# Minibinder mutations against acyl carrier protein

The target is acyl carrier protein: MLEQIKKMVADNLGVEESKITENASFKDDLGADSLDLFELTMALEDEYGIEIPSEDLEKIVTVGDVVEYVNAHKE

The starting design is an 80-residue minibinder with three helices: SSEIERREREIFERLFRERQKPGGPSLRELAREAYREAVRRGGSRREVRRAIREAVREMRRELRAEAREILREELREELQ

Predicted structure:
């Protein structure tokens, strides 16, 4: 799970996978803007067959937050 | 400079938040319209995803351009 999500983050944000850790903040550590996060969200929703409401997105700050969310909501 | 870049990013994020308010085009509406257009044309899921990505890219360009104009005006006022 974590490794697959790291690859998706790297692909969508154009960052090296080696810089992506579970505690890495999308905005502060990986340089993502809000549009980058929206686009990543759409990729995650398509890959895992989930829907992430806007209020839940506001609580997702780190790569680890995505892993927890996907684990809790994927089929 | 990093300070100028930081200020531009702050303005960009403010403009993004303002676009999420009722009464203006939102990113979700742009994505939904791109999705419907691609489906009407018989497009695949890959083509739908590409259409959404293109809409996001266009929004980023618009917000960046607007942020730069706002920053230029702020800097001009600071030099008075």

The site is mostly helical. The target's L35, F38 and M42 form a hydrophobic patch, bordered by S34 and the acidic D33, D36, E39 and D46. All structures and binding outcomes here come from calculation, not measurement.

Mutations are always in the binder. Each candidate is built on and compared with the working design, the best one so far.

## I4E/I52V

I4, in helix 1, has no lasting target contact, while I52, in helix 3, rests against the target's M42. Predicted binding is essentially unchanged, and the starting design stays. E4 makes no contact either, and V52 still reaches M42, so a side chain one carbon smaller seems sufficient there.

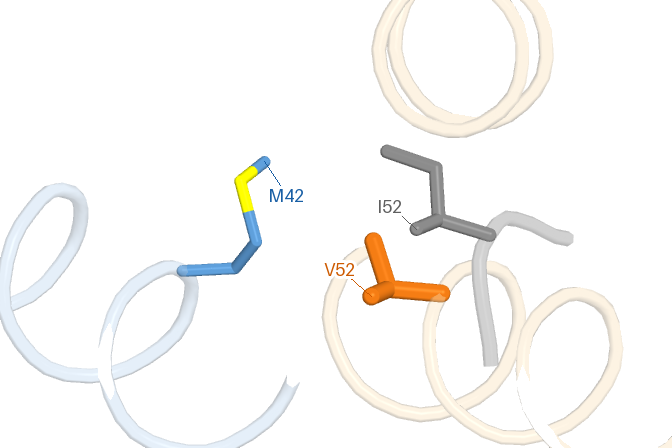
I52V beside target M42, with the old side chain gray, the new one orange and target residues blue, as in all close-ups. In every panel, a dashed line is a polar contact in that particular model; the text counts only contacts that most of the models share.

## L27Q/L63W

L27, in helix 2, packs against target F38, and L63, in helix 3, grazes target L35. The candidate is predicted to bind worse and is dropped. It has no reliable pose. A polar glutamine may suit the phenyl ring poorly, or tryptophan may crowd the interface edge.

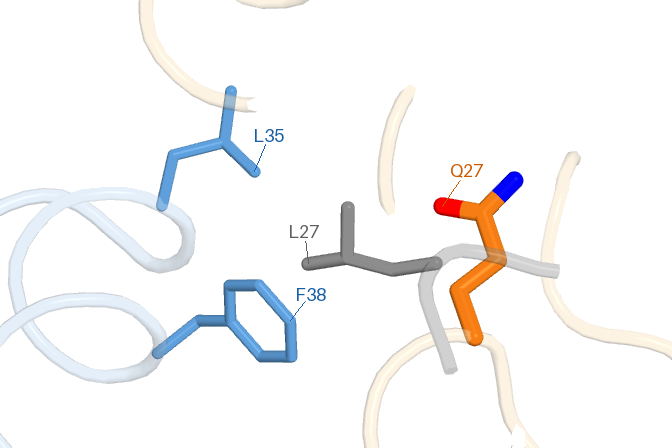
L27Q with target L35 and F38.

## F12A/I52V

F12, in helix 1, lies against target D33 and L35, and binder I52 meets target M42. Predicted binding is reduced, with no dependable placement on the target, and the pair is set aside. Since I52V was tolerated earlier, the likelier cause is the loss of the ring covering L35.

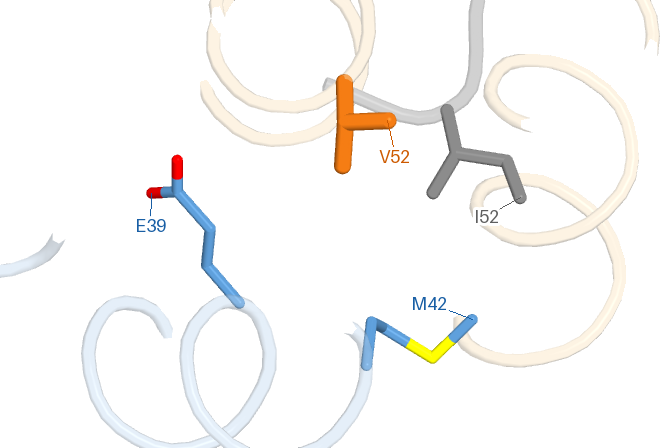
I52V near target E39 and M42.

## E13H/R28M

E13, in helix 1, hydrogen-bonds to target S34, including its backbone. R28, in helix 2, lies against target F38 and hydrogen-bonds to target S54. This pair is disfavored by the calculation and is not kept. The pose becomes uncertain, perhaps because polar contacts that orient two helices are disturbed together.

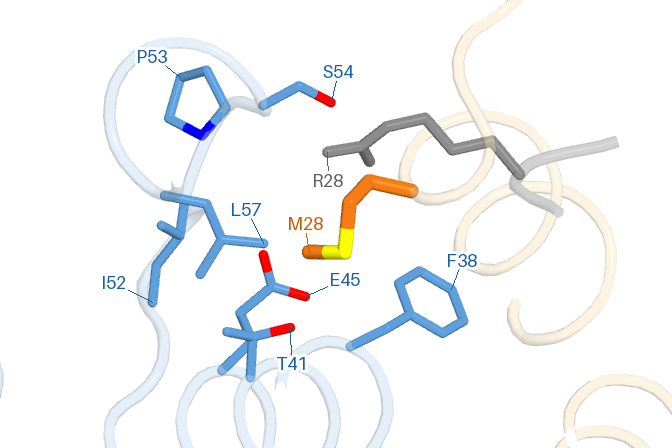
R28M with target F38, E45, S54 and their neighbors.

## F16I/R53K

F16, in helix 1, covers target S34 and L35, while R53, in helix 3, forms a salt bridge with target E39. Predicted binding stays about level, so the working design stands. Isoleucine touches the same two residues and lysine keeps the bridge, suggesting that hydrophobic bulk and positive charge suffice in this background.

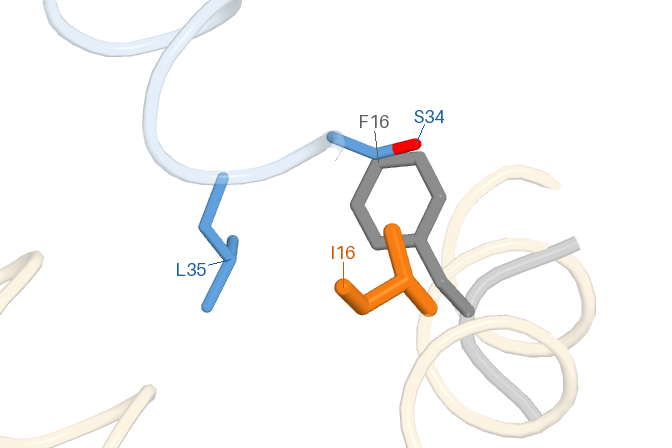
F16I against target S34 and L35.

## Q20M/R64E

Neither Q20, in helix 1, nor R64, in helix 3, holds a steady contact with the target. Predicted binding is improved, and this becomes the working design.

M20 packs against target F38, which binder F16 now also reaches, while E64 remains out of contact. Binder L27 slips back from F38, and R53 loses its salt bridge. A flexible, nonpolar methionine beside the target's ring is a plausible source of the gain, though it is not tested alone.

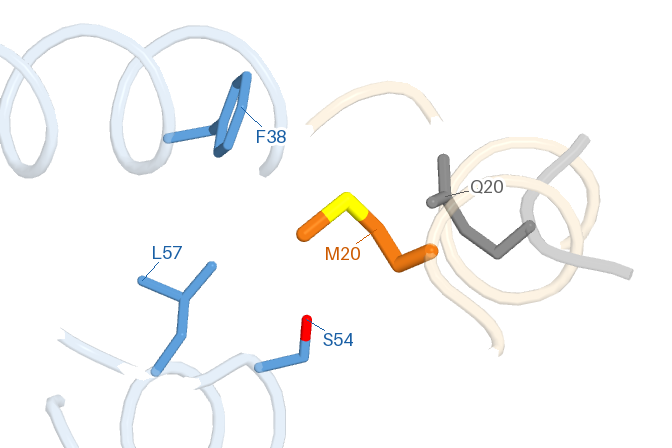
Q20M with target F38, S54 and L57.

## F12W/F16V

F12 now touches target L35, and F16 spans target S34, L35 and F38. The mutations are predicted to impair binding severely and are discarded. No trustworthy pose emerges. Enlarging one side chain while shrinking its neighbor may spoil the fit of helix 1 around L35.

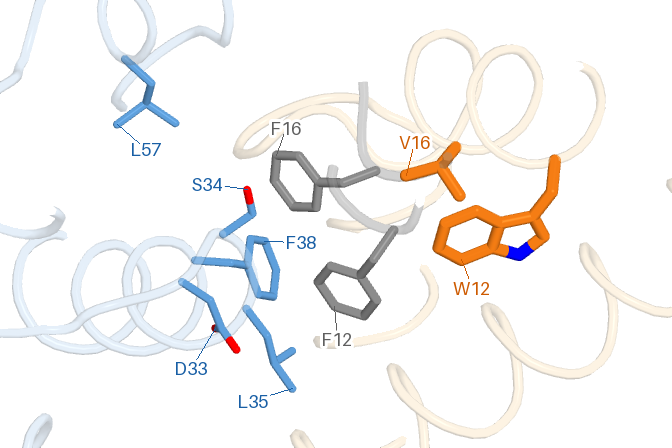
F12W and F16V with target D33, S34, L35 and F38.

## F12Y/R28K

F12 sits on target L35. R28 packs against the target's F38 and P53, forms a salt bridge with its E45 and hydrogen-bonds to its I52 backbone. The calculation disfavors this candidate, and it is not adopted. Y12 still touches L35, and K28 keeps both polar interactions and F38, exchanging P53 for M42. These similar contacts do not explain the decline.

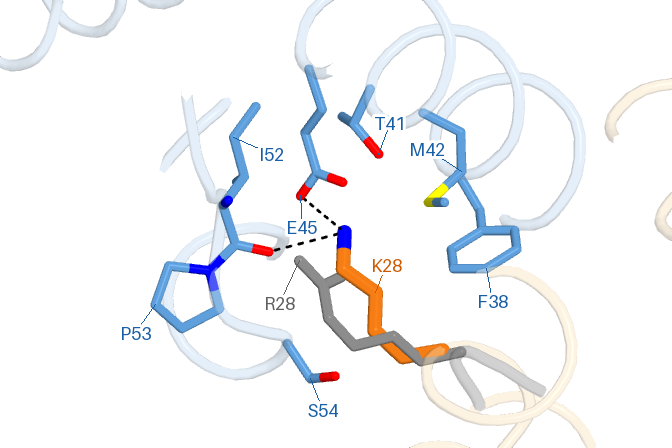
R28K with target F38, M42, E45, I52 and P53.

## L27F/I52V

Binder L27 only brushes target F38 at this stage, and binder I52 lies against target M42. The candidate is predicted to bind better, and both mutations are carried forward.

F27 restores packing on F38, V52 retains M42, and binder F12 regains target D33. The larger aromatic side chain probably closes a gap that leucine left. I52V made little difference in the first candidate, which points to L27F without isolating it.

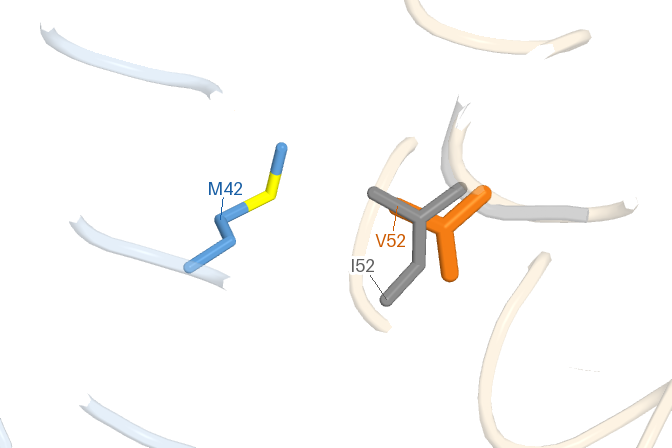
I52V next to target M42.

## G24P/E78D

G24, in the loop after helix 1, and E78, near the end of helix 3, have no persistent target contacts. There is no appreciable change in predicted binding, and neither mutation is retained. Both new residues also stay clear of the target. The salt bridge from binder R53 to target E39 returns without evident benefit.

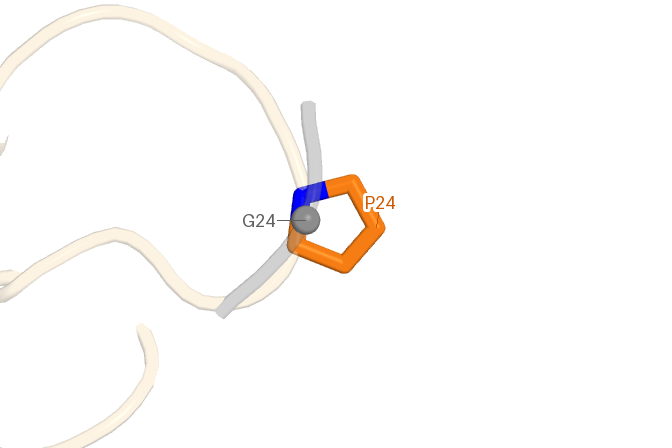
G24P, with no target residue close enough to draw.

## F12Y/F16Y

F12 contacts target D33 and L35, and F16 contacts target S34, L35 and F38. Predicted binding is sharply reduced, leaving the working design in place. The candidate cannot be placed with confidence. Each tyrosine adds a hydroxyl, which may be costly to bury against a largely nonpolar surface.

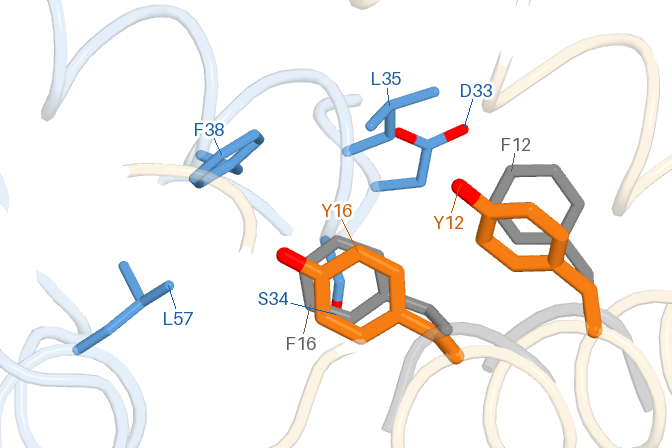
F12Y and F16Y overlaid on the earlier design's pose, with target D33, S34, L35 and F38.

## F16A/R28M

F16 covers target S34, L35 and F38, while R28 engages the target's F38, E45 and I52 backbone. This combination is predicted to bind worse and is dropped.

A16 only skims S34. M28 packs against target F38, S54 and L57 but cannot form the arginine's polar interactions. Binder M20 picks up S34 and L35, while F27, A31 and V56 each lose a hydrophobic contact. The rearranged packing apparently fails to compensate.

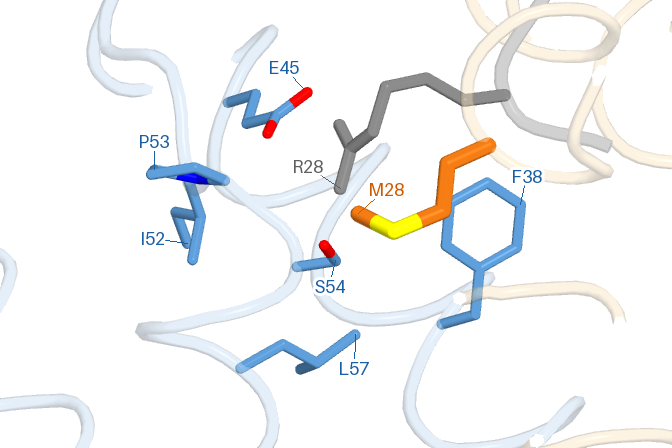
R28M with target F38, E45, S54 and L57.

## M20F/R28S

Both M20 and R28 lie against target F38, and R28 also binds the target's E45 and I52 backbone. The pair is strongly disfavored by the calculation and goes no further. Its pose is unreliable. Serine lacks arginine's reach and charge, and a rigid ring may fit poorly where methionine could bend.

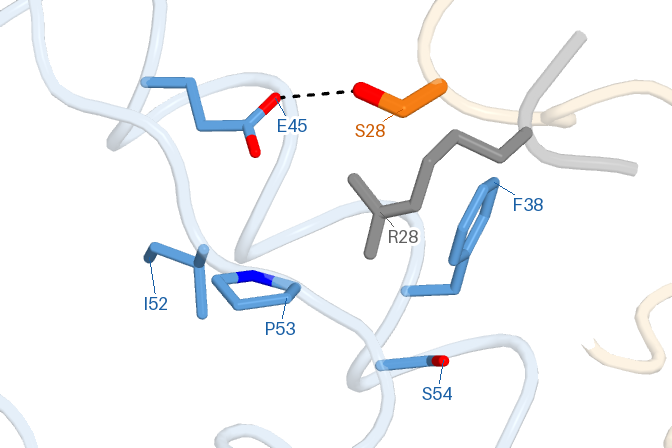
R28S with target F38, E45, I52, P53 and S54.

## R17L/R60Y

R17, in helix 1, has no stable target contact. R60, in helix 3, forms salt bridges with target D33 and D36 and rests on target L35. The candidate is predicted to bind far worse and is rejected, with no well-defined pose. Losing the positive charge that serves two aspartates is the likelier cause, though R17L may contribute.

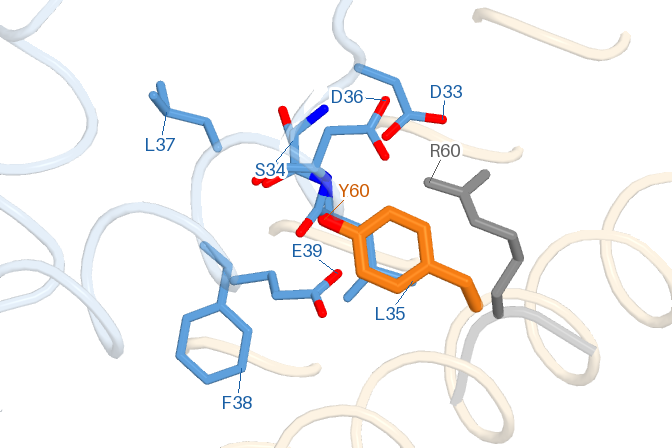
R60Y overlaid on the earlier design's pose, with target D33, L35, D36 and nearby residues.

## E13Q/R28K

E13 hydrogen-bonds to target S34 and forms a salt bridge with target K27. R28 contacts the target's F38, E45 and I52 backbone. Predicted binding is greatly reduced, so the working design stays.

Q13 makes only glancing contact with K27 and S34, whereas K28 preserves all three of the arginine's contacts. This suggests that the carboxylate at position 13 matters, although R28K also appeared in an earlier disfavored pair and may share the cost.

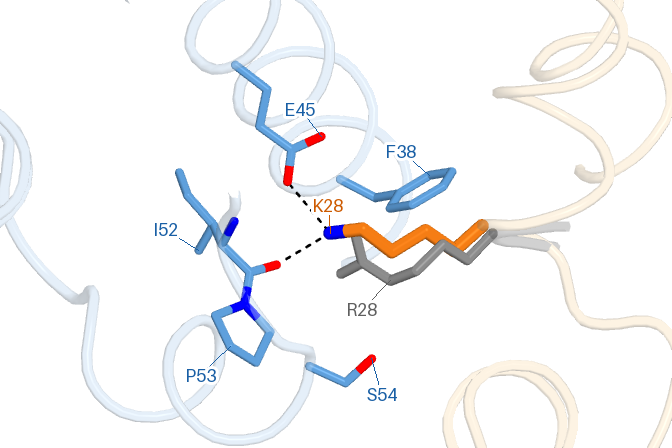
R28K with target F38, E45 and I52.

## F16Y/R17E

F16 packs against target S34, L35 and F38, and its neighbor R17 makes no steady contact. The calculation heavily disfavors the pair, which is not kept. Y16 holds S34 and L35 but loses F38, and E17 stays out of contact. The hydroxyl may displace the ring, and the charge reversal may be unwelcome near an acidic target.

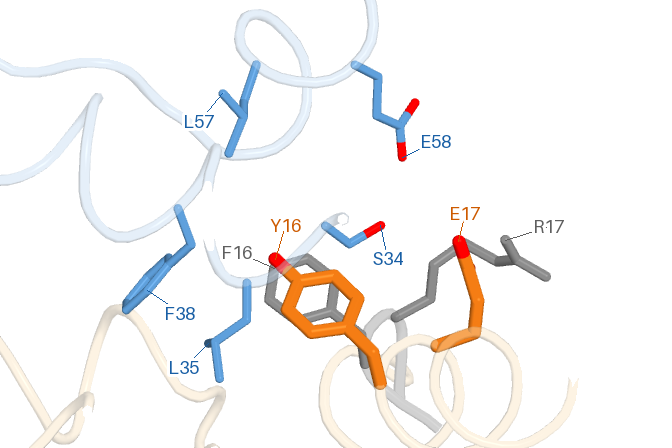
F16Y and R17E with target S34, L35, F38, L57 and E58.

## R32L/Y35K

In helix 2, R32 scarcely reaches target E51, and binder Y35 hydrogen-bonds to target D46. These mutations are predicted to improve binding and enter the working design.

L32 packs against target M42, while K35 only grazes D46. Binder F16, M20 and V56 gain contacts with target L57, S54 and F38, respectively. Broader nonpolar packing seems to outweigh the lost hydrogen bond, but the two mutations cannot be credited separately.

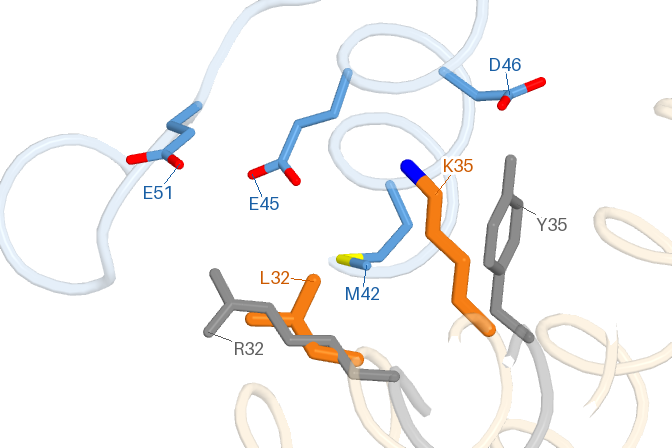
R32L and Y35K with target M42, E45, D46 and E51.

## F12M/L32M

F12 rests on target D33 and L35, and L32 on target M42. Predicted binding is reduced, and the working design is retained. M32 still meets M42, but M12 has no lasting contact, and binder E13 loses its hydrogen bond to the target's S34 backbone. The phenyl ring may help seat this part of helix 1.

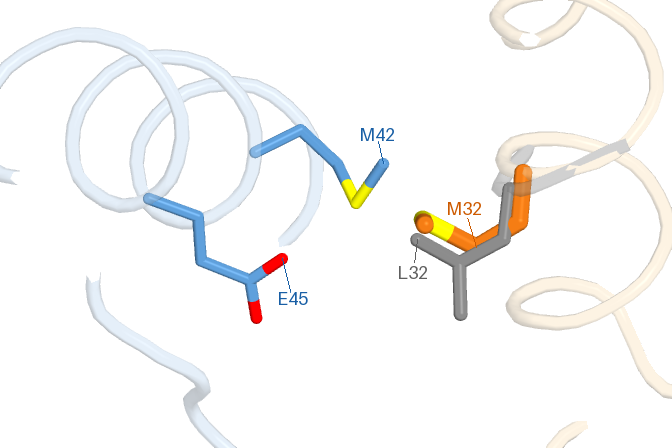
L32M with target M42 and E45.

## The final design

The best design overall carries Q20M/L27F/R32L/Y35K/I52V/R64E. It is predicted to bind far better than the starting design, and its interface is modelled with confidence.

Final sequence: SSEIERREREIFERLFRERMKPGGPSFRELALEAKREAVRRGGSRREVRRAVREAVREMRRELEAEAREILREELREELQ

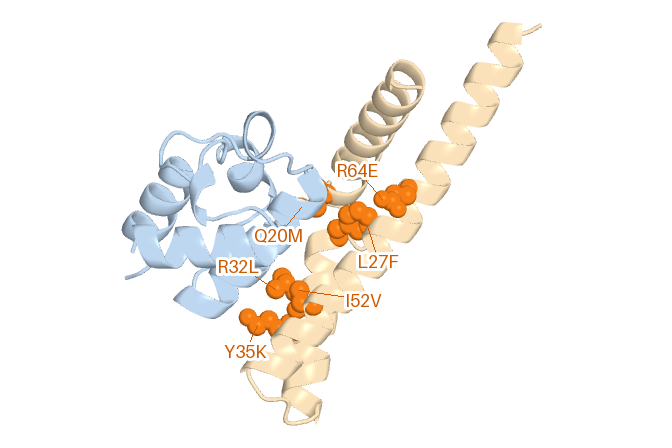
The final complex, with the target pale blue, the binder pale orange and side chains that differ from the start shown as orange spheres.

## What the target wants

The predictions favor broad hydrophobic coverage of the target's L35, F38 and M42. Binder F12, F16, V56 and M59 cover L35. F16, M20, F27, A31 and V56 surround F38, and A31, L32 and V52 meet M42. Each improved candidate adds a nonpolar contact to this patch. Phenylalanine is preferred at binder positions 12 and 16, although isoleucine at 16 is tolerated in the starting background. Position 52 accepts isoleucine or valine.

Around the patch, the calculations favor complementary charges. Binder E13 pairs with target K27 and hydrogen-bonds to target S34. R28 reaches the target's E45 and I52 backbone, and R60 bridges its D33 and D36. Binder R45, which pairs with target D46 and E47, is never varied. The bridge from binder R53 to target E39 appears dispensable.

Because mutations come in pairs, single-position rules remain inferences. The predictions argue against replacing F12, putting small residues or tyrosine at 16, removing the charge at 13 or 60, and replacing R28, even with lysine.